Side-chain substitutions in a nanobody against PqqD

A binder for this site on bacterial coenzyme PQQ synthesis protein D (PqqD) faced a mixed surface of strands, helices and loops, with hydrophobic side chains lying among charged ones. The chemical problem was to shield the nonpolar groups from water without leaving buried polar groups short of partners. The structures and binding outcomes described here all came from computational prediction, and none was measured.

Target sequence: MKILKQLSKRKIVDDVILVPIGDTSLKLKGLITLNETGEFLWDRLPDAKDAAELADALAAEYEVDLKDALADVESFLSGLRELAII

Starting nanobody (VHH) sequence: EVQLLESGGGEVQPGGSLRLSCAASGFTFSSYAMSWYRQAPGKQREWVSYISARGATAYAESVKGRFTISRDNAKNTLYLQMSSLRAEDTAVYYCAKITVGFTPSGFELLEPVWGQGTLVTVKP

In silico complex, binder last:
Amino acid sequence: MKILKQLSKRKIVDDVILVPIGDTSLKLKGLITLNETGEFLWDRLPDAKDAAELADALAAEYEVDLKDALADVESFLSGLRELAII
Amino acid sequence: EVQLLESGGGEVQPGGSLRLSCAASGFTFSSYAMSWYRQAPGKQREWVSYISARGATAYAESVKGRFTISRDNAKNTLYLQMSSLRAEDTAVYYCAKITVGFTPSGFELLEPVWGQGTLVTVKP
Repeated sequence: MKILKQLSKRKIVDDVILVPIGDTSLKLKGLITLNETGEFLWDRLPDAKDAAELADALAAEYEVDLKDALADVESFLSGLRELAII
Repeated sequence: EVQLLESGGGEVQPGGSLRLSCAASGFTFSSYAMSWYRQAPGKQREWVSYISARGATAYAESVKGRFTISRDNAKNTLYLQMSSLRAEDTAVYYCAKITVGFTPSGFELLEPVWGQGTLVTVKP
């Protein structure tokens, strides 16, 4: 899936944040924090074909039900689409 | 309502130091992450530094090692200690309260609420 905005990932002691850079900083004035599963999905997002591929990876890594993983992935992707990041 | 009042800006020579302050009111200061941003003339506002409610800090690469963010929760005040200042640091500096906006699964959007800014000028 294609990331349409320039964001720099930064690790702070307790948090992982995405910082808008370049043209993105004109349109997205906030910061994004990622929790553990959010960081997992973010790192794999460029190479994933669709939500199902991300859900398979998430369910395998965290040993959770695929239905719950897909729901989480779809919410994550919906949030990114709302911000026009993808 | 939320008020953020920056102070401590001024003119300084290259290599000099300044300490910026941001007096906060209208919210429970200790419960919120805070940031500094800056905007040079004709440029986009850019992130400078972040401090969590618990005191964890992060810095933009351009200021790392030269700037220190801190907070005094008893005085509801955010600070930015600036040292080894350069001409490129000339900008209006903005204090920002970081609020949680919308929270899909896996991430939160953190939205700044801005102060009015304080001008820092590093003489050429």

Residues were numbered sequentially along each chain, without an antibody numbering scheme. Each variant was made from, and compared with, the parent sequence, meaning the best design up to that point. The starting nanobody could not be placed reliably on PqqD, so its residues had no assignable contacts.

1. F102K replaced a phenylalanine in the binder's CDR3, whose partners on the target were unknown, with lysine. Predicted affinity decreased, and F102 was kept. The variant had no reliable placement either, so contacts could not show whether losing the aromatic ring or gaining a positive charge was responsible.

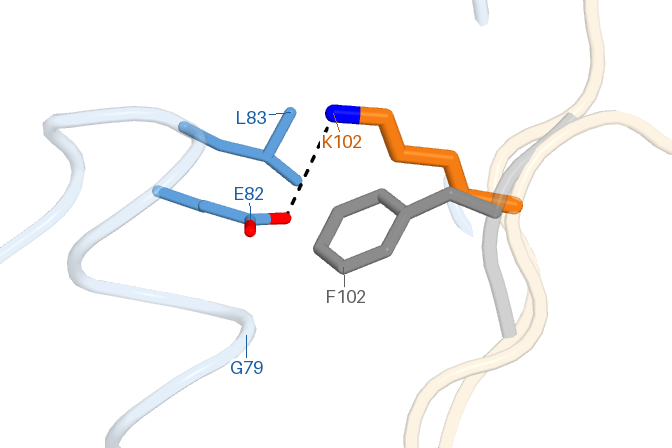
F102K is shown with the old side chain in gray, the new one in orange and target residues G79, E82 and L83 in blue. Dashes in these pictures mark polar contacts in a single prediction; the text follows the consensus of the predictions, so the two can differ.

2. A58Y put a tyrosine in place of a CDR2 alanine that had no defined contacts. The substitution was predicted to impair binding and was dropped. The binding geometry remained uncertain. A phenol ring needs much more room than a methyl group, so crowding was one possible cause.

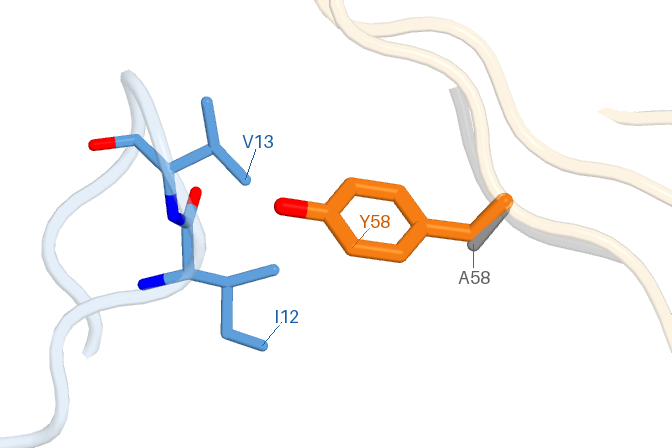
A58Y is shown beside target I12 and V13, with the old binder laid onto the new pose.

3. G106L added a branched hydrophobic side chain at a CDR3 glycine whose position against the target was unsettled. Predicted binding was reduced, and the glycine stayed. No dependable contacts emerged for leucine. Glycine permits backbone angles and close approaches that other residues do not, and the loop may have needed that freedom.

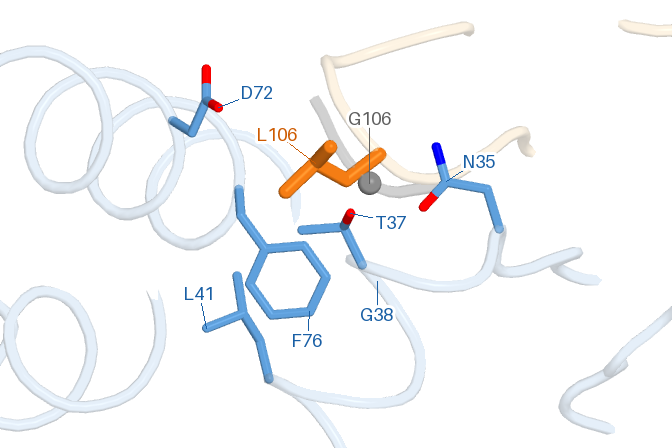
G106L is shown with target N35, T37, G38, L41, D72 and F76.

4. R54G removed a long, positively charged CDR2 side chain with no established partner. The change was predicted to be neutral, and the parent sequence retained R54. The glycine made no consistent contact with PqqD. The arginine apparently offered little net benefit in this background.

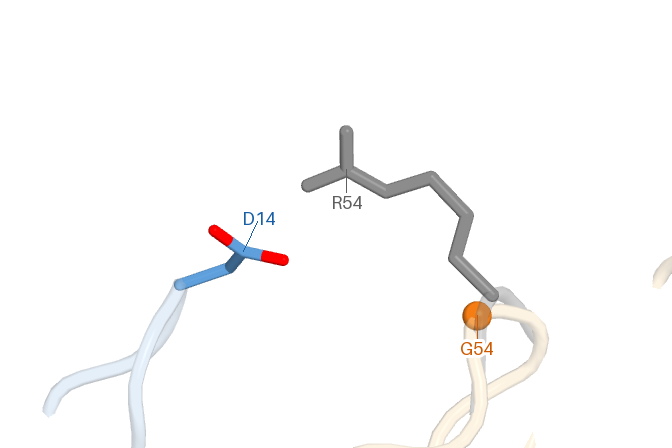
R54G is shown next to target D14.

5. F107L exchanged a CDR3 phenylalanine, also without assigned contacts, for leucine. Predicted affinity decreased, so F107 remained. The complex was too uncertain to interpret, but since both residues are hydrophobic, the size or flat shape of the ring may have mattered.

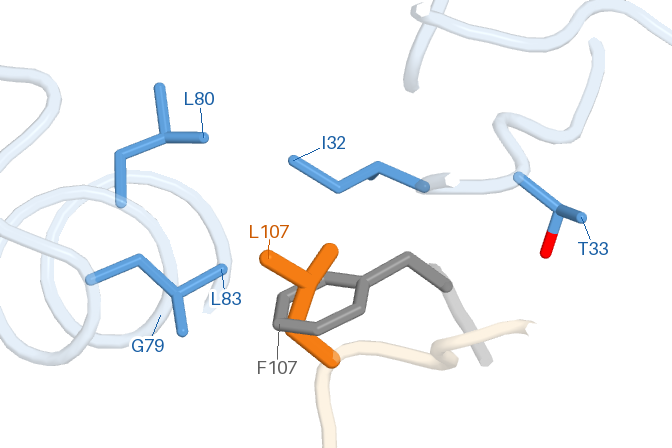
F107L is shown among target I32, T33, G79, L80 and L83, with the old binder superimposed on the new pose.

6. P112L replaced a proline of undetermined contacts near the end of CDR3. It was predicted to be deleterious and was not carried forward. The leucine could not be located reliably against the target. Proline restricts its own backbone, and releasing that restraint might have loosened the base of the loop.

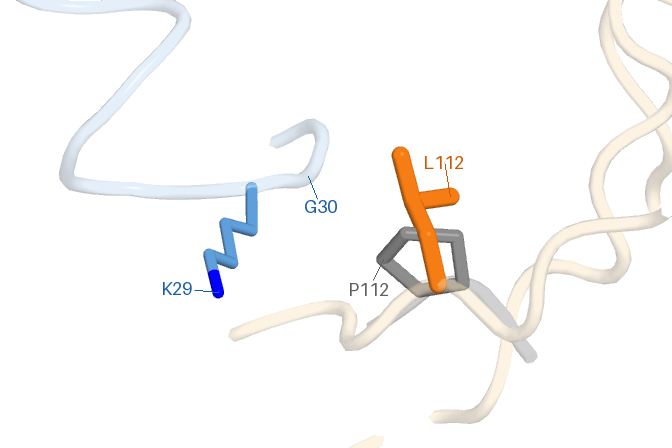
P112L is shown alongside target K29 and G30.

7. L110D turned a CDR3 leucine with no known partners into aspartate. Predicted binding was reduced, and the parent sequence stood. The model again offered no trustworthy arrangement of the two chains. A carboxylate is costly to remove from water, which may have made it a poor fit here.

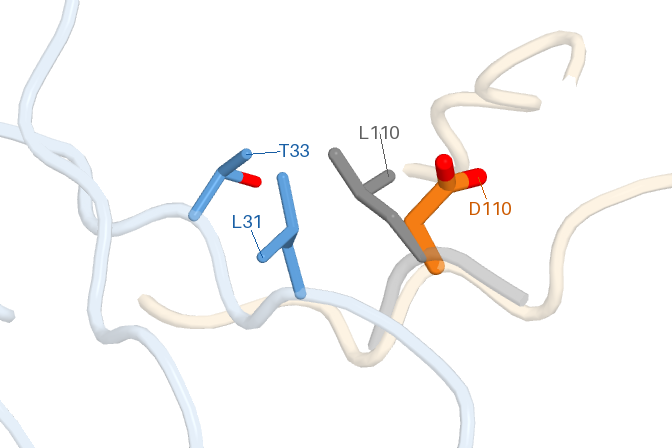
L110D is shown with target L31 and T33.

8. Y50L substituted leucine for a CDR2 tyrosine whose contacts were unresolved. The change was predicted to impair binding, and Y50 was retained. Leucine has neither an aromatic face nor a hydroxyl, and without a settled complex the effects of those losses could not be separated.

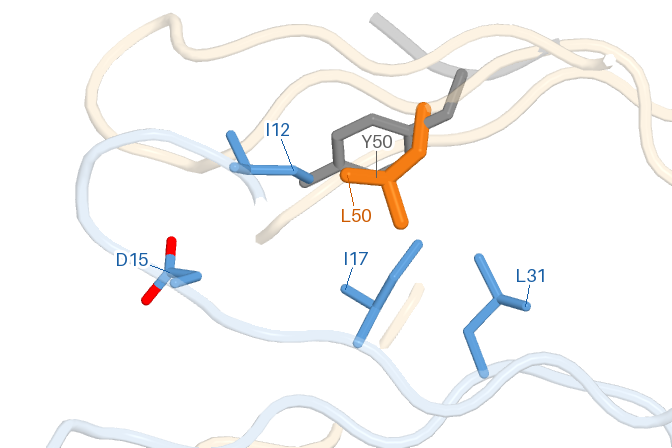
Y50L is shown with target I12, D15, I17 and L31.

9. E111S shortened a CDR3 glutamate of unknown interactions to an uncharged serine. Predicted affinity decreased, and the substitution was discarded. There were no reliable contacts to explain the result, which could have reflected either the interface or the shape of the loop itself.

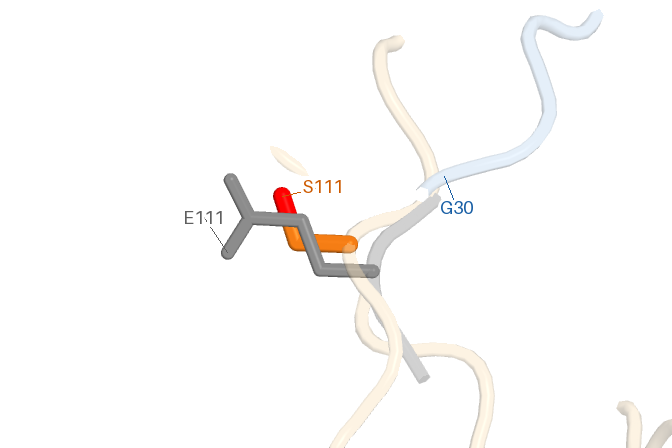
E111S is shown near target G30.

10. F102Y+G106K+L110N made three CDR3 positions more polar, none of them with defined contacts. Together the substitutions were predicted to be deleterious, and none was kept. The variant's placement was uncertain. Positions 102, 106 and 110 had each responded poorly to a different single substitution, so any of them could have contributed.

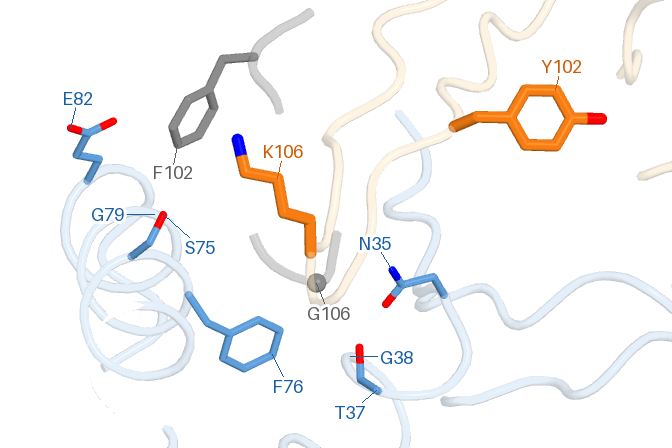
G106K and F102Y are shown with target N35, T37, G38, S75, F76, G79 and E82.

11. S52R+A56G+L109G introduced an arginine and removed a methyl group in CDR2, while deleting a leucine side chain in CDR3. What the old residues touched was unknown. Predicted binding was reduced, leaving the parent sequence as it was. With no dependable complex and three simultaneous changes, the loss could not be traced to any one of them.

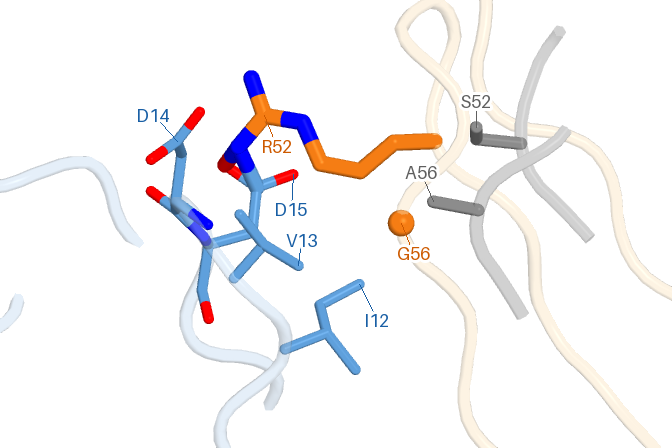
S52R and A56G are shown beside target I12, V13, D14 and D15.

12. L110V replaced the CDR3 leucine, still without assigned partners, with the smaller hydrophobic valine. Predicted affinity decreased, and L110 stayed. The contacts of valine were likewise unresolved. It branches immediately next to the backbone, and that shape may have suited this stretch of the loop less well.

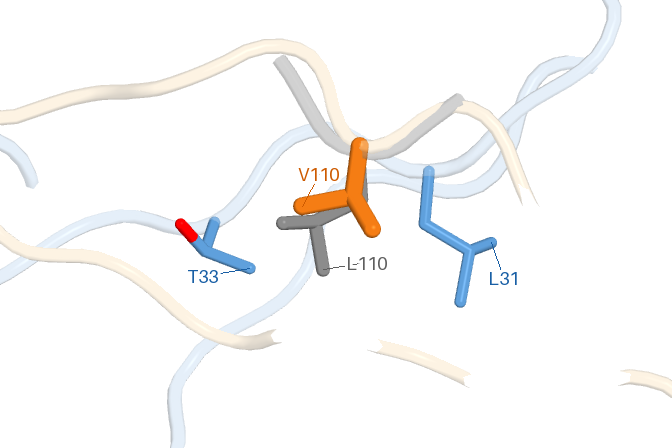
L110V is shown with target L31 and T33.

13. P104Y exchanged a CDR3 proline of undetermined contacts for tyrosine. Predicted affinity increased greatly, and the variant became the parent sequence. The nanobody now had a well-defined placement, in which Y104 lay against G79, E82 and L83 on a target helix and formed a hydrogen bond with E82. A glycine leaves an open patch on a helix where a flat ring can settle, and tyrosine can also donate a hydrogen bond to a nearby carboxylate. That fit probably contributed, and removing proline's backbone restraint may have helped as well.

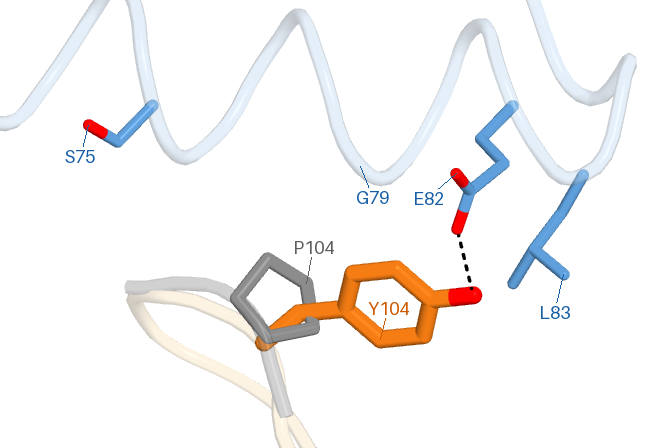
P104Y is shown with target S75, G79, E82 and L83.

14. A56G removed the methyl group of a CDR2 alanine that had rested against target I12. The substitution was predicted to improve binding and joined P104Y in the parent sequence. G56 only grazed target I12 and D14, so added packing did not explain the gain. Glycine may instead have let CDR2 turn more comfortably beside this target loop. The same substitution had been part of variant 11, where its companions or the different background could have hidden a benefit.

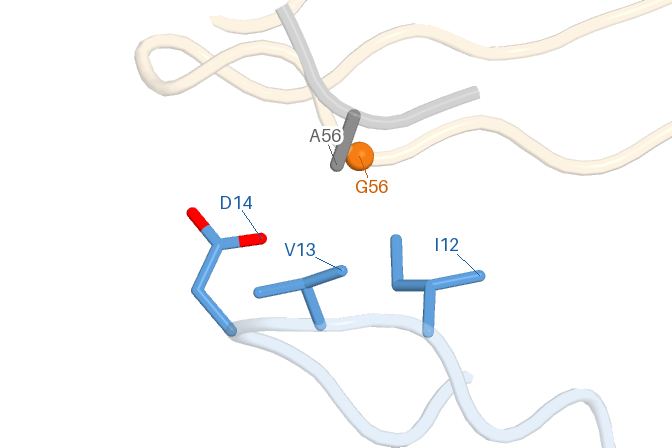
A56G is shown beside target I12, V13 and D14.

15. G56D+S105D+L110V altered both CDR2 and CDR3. In the parent sequence, G56 lightly brushed target I12 and D14, and S105 lay against target S75. L110 contacted target L31 and T33 and shared a main-chain hydrogen bond with L31. Predicted binding was sharply reduced, and all three substitutions were dropped. D56 pressed against target I12 and V13 but brought its negative charge close to D14. D105 kept the S75 contact and added a hydrogen bond to it, while V110 held both interactions with L31 but no longer reached T33. Binder Y37 also lost its hydrogen bond to the backbone of target K29. Charge repulsion and the loss of glycine's flexibility were plausible causes, and L110V had been unfavorable alone, but the share of each was unknown.

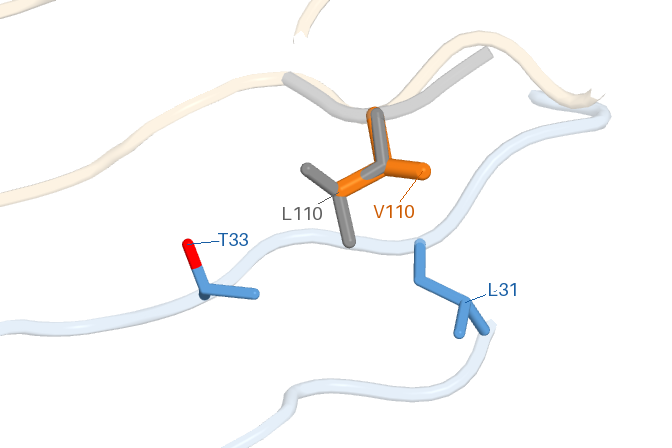
The L110V substitution of this variant is shown with target L31 and T33.

16. Y104H placed histidine where the CDR3 tyrosine had covered target G79, E82 and L83 and hydrogen-bonded to E82. It was predicted to be strongly deleterious, so Y104 was retained. Histidine still touched G79 and formed a hydrogen bond to the backbone of target S75, but the interactions with E82 and L83 were gone. The smaller ring probably could not span the same length of helix, and its new hydrogen bond apparently did not compensate.

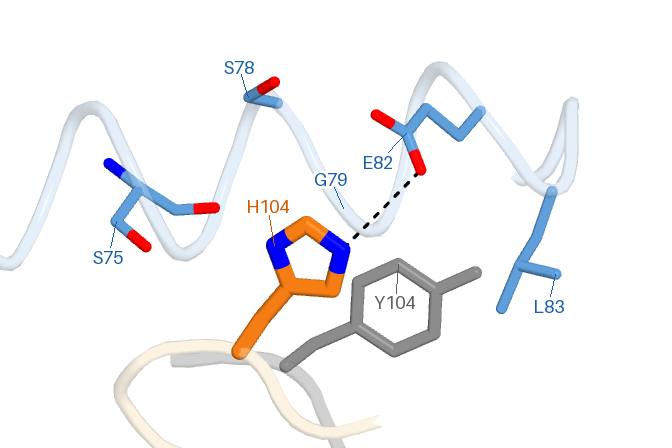
Y104H is shown with target S75, S78, G79, E82 and L83.

17. A58G+S105P+F107Y changed one CDR2 residue and two in CDR3. A58 had contacted target R10, S105 had contacted target S75, and F107 had nestled among target I32, L34, F76, G79, L80 and L83. Predicted affinity decreased, and the parent sequence was kept. G58 made only marginal contact with target I12, and P105 stayed against S75. Y107 retained most of the hydrophobic contacts, apart from L83, and hydrogen-bonded to the backbone of F76 and L80. Elsewhere, binder Y50 gained contact with target D15, but Y104 lost its packing against E82 and L83, and binder Y37 lost its bond to the target K29 backbone. Fitting a hydroxyl into a nonpolar pocket may have shifted CDR3, although the proline next to Y104 or the lost methyl at position 58 could also have been responsible.

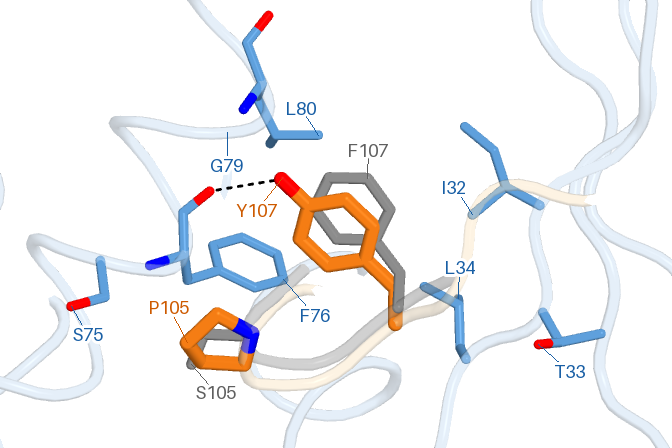
F107Y and S105P are shown with target I32, T33, L34, S75, F76, G79 and L80.

18. S52E+S105H+L109Y enlarged three side chains. In CDR2, S52 had formed a hydrogen bond with target D14. In CDR3, S105 had touched target S75, and L109 had only skimmed target L28, L31, I32 and L83. Predicted binding was improved, and all three substitutions entered the parent sequence. E52 lay along the target loop from I12 to D15 and hydrogen-bonded to the backbone of V13, D14 and D15. H105 reached target D72 as well as S75, while Y109 settled against target L28, G30 and L83 and bonded to the G30 backbone. Binder W47 traded contact with target L31 for R10, binder R54 stopped packing against D14, and the bond from binder Y37 to target K29 was lost. Backbone amides in a loop can cradle a carboxylate, which may have offset the closeness of E52 to the like charges of D14 and D15. The two rings may also have filled the interface more fully, but no variant isolated any of these substitutions.

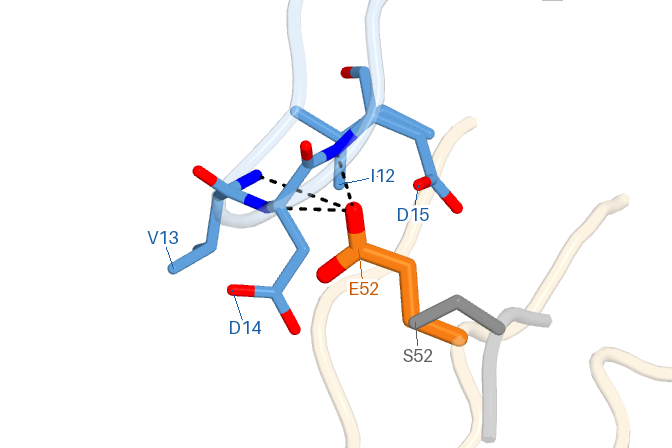
S52E is shown beside target I12, V13, D14 and D15.

19. L110G removed the side chain of the CDR3 leucine that lay against target L31 and T33 and paired with the L31 backbone. Predicted binding was essentially unchanged, and the parent sequence kept L110. Glycine made only glancing contact with target G30 and L31, without the main-chain hydrogen bond. Binder Y109 gained contact with target I32 and a hydrogen bond to the K29 backbone, binder Y50 gained contact with target D15, and Y104 lost contact with L83. These adjustments may have balanced the loss. The result suggested that aspartate and valine had brought liabilities of their own at position 110, although they were tested in other backgrounds.

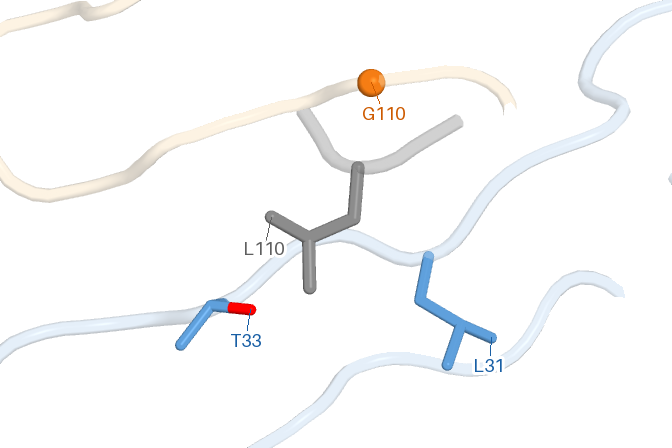
L110G is shown with target L31 and T33.

The best design overall was variant 18, which carried S52E+A56G+P104Y+S105H+L109Y relative to the start. Its predicted binding was greatly improved over that of the starting nanobody, and its interface was modelled with confidence.

Final nanobody sequence: EVQLLESGGGEVQPGGSLRLSCAASGFTFSSYAMSWYRQAPGKQREWVSYIEARGGTAYAESVKGRFTISRDNAKNTLYLQMSSLRAEDTAVYYCAKITVGFTYHGFEYLEPVWGQGTLVTVKP

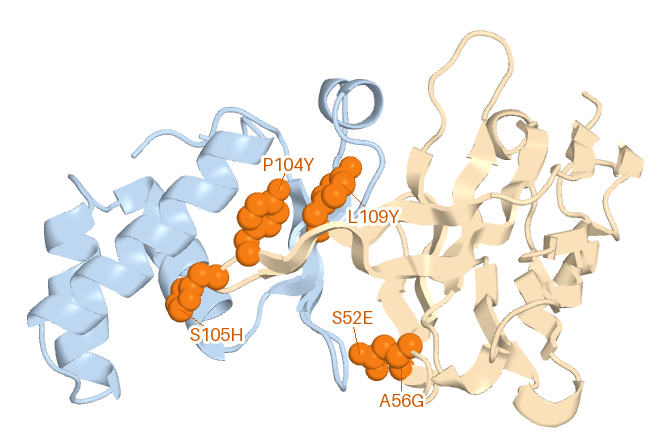
The whole final complex is shown with the target in pale blue, the binder in pale orange and the side chains that differ from the start as orange spheres.

Taken together, the predictions favored aromatic CDR3 side chains against the hydrophobic surface where the target's strand and helix met. Tyrosine at binder position 104 had the clearest support, spanning target G79, E82 and L83, and both proline and histidine fared far worse. Phenylalanine was favored at position 107, in the pocket lined by target I32, L34, F76 and L80. Binder Y109 and H105 extended the covered surface, but were supported only as a group with E52. The CDR3 backbone also carried the modelled interface, with G106, E108 and L110 forming main-chain hydrogen bonds to target N35, T33 and L31, respectively, while P112 rested against target K29.

On the CDR2 side, the predictions favored glycine at position 56 and tyrosine at position 50, which in the final model contacted target I12, I17 and L31 and hydrogen-bonded to D15. A small alanine at 58 fitted against target R10 and I12. Glutamate at 52 was accommodated beside the acidic target loop, where it could bond to the backbone. Binder R54 formed a salt bridge with target D14, although removing it had been neutral in the starting background. Framework residues completed the interface, with Q44 against target L26 and W47 against target R10 and V19.

Among single substitutions, the predictions disfavored added bulk at binder positions 58 and 106, leucine in place of Y50, F107 or P112, lysine at 102 and serine at 111. Position 110 tolerated glycine, but aspartate and valine were predicted to impair binding there. With less certainty, because these came only in combinations, the predictions also argued against aspartate at 56 next to target D14, proline at 105, and a hydroxyl on the ring at 107.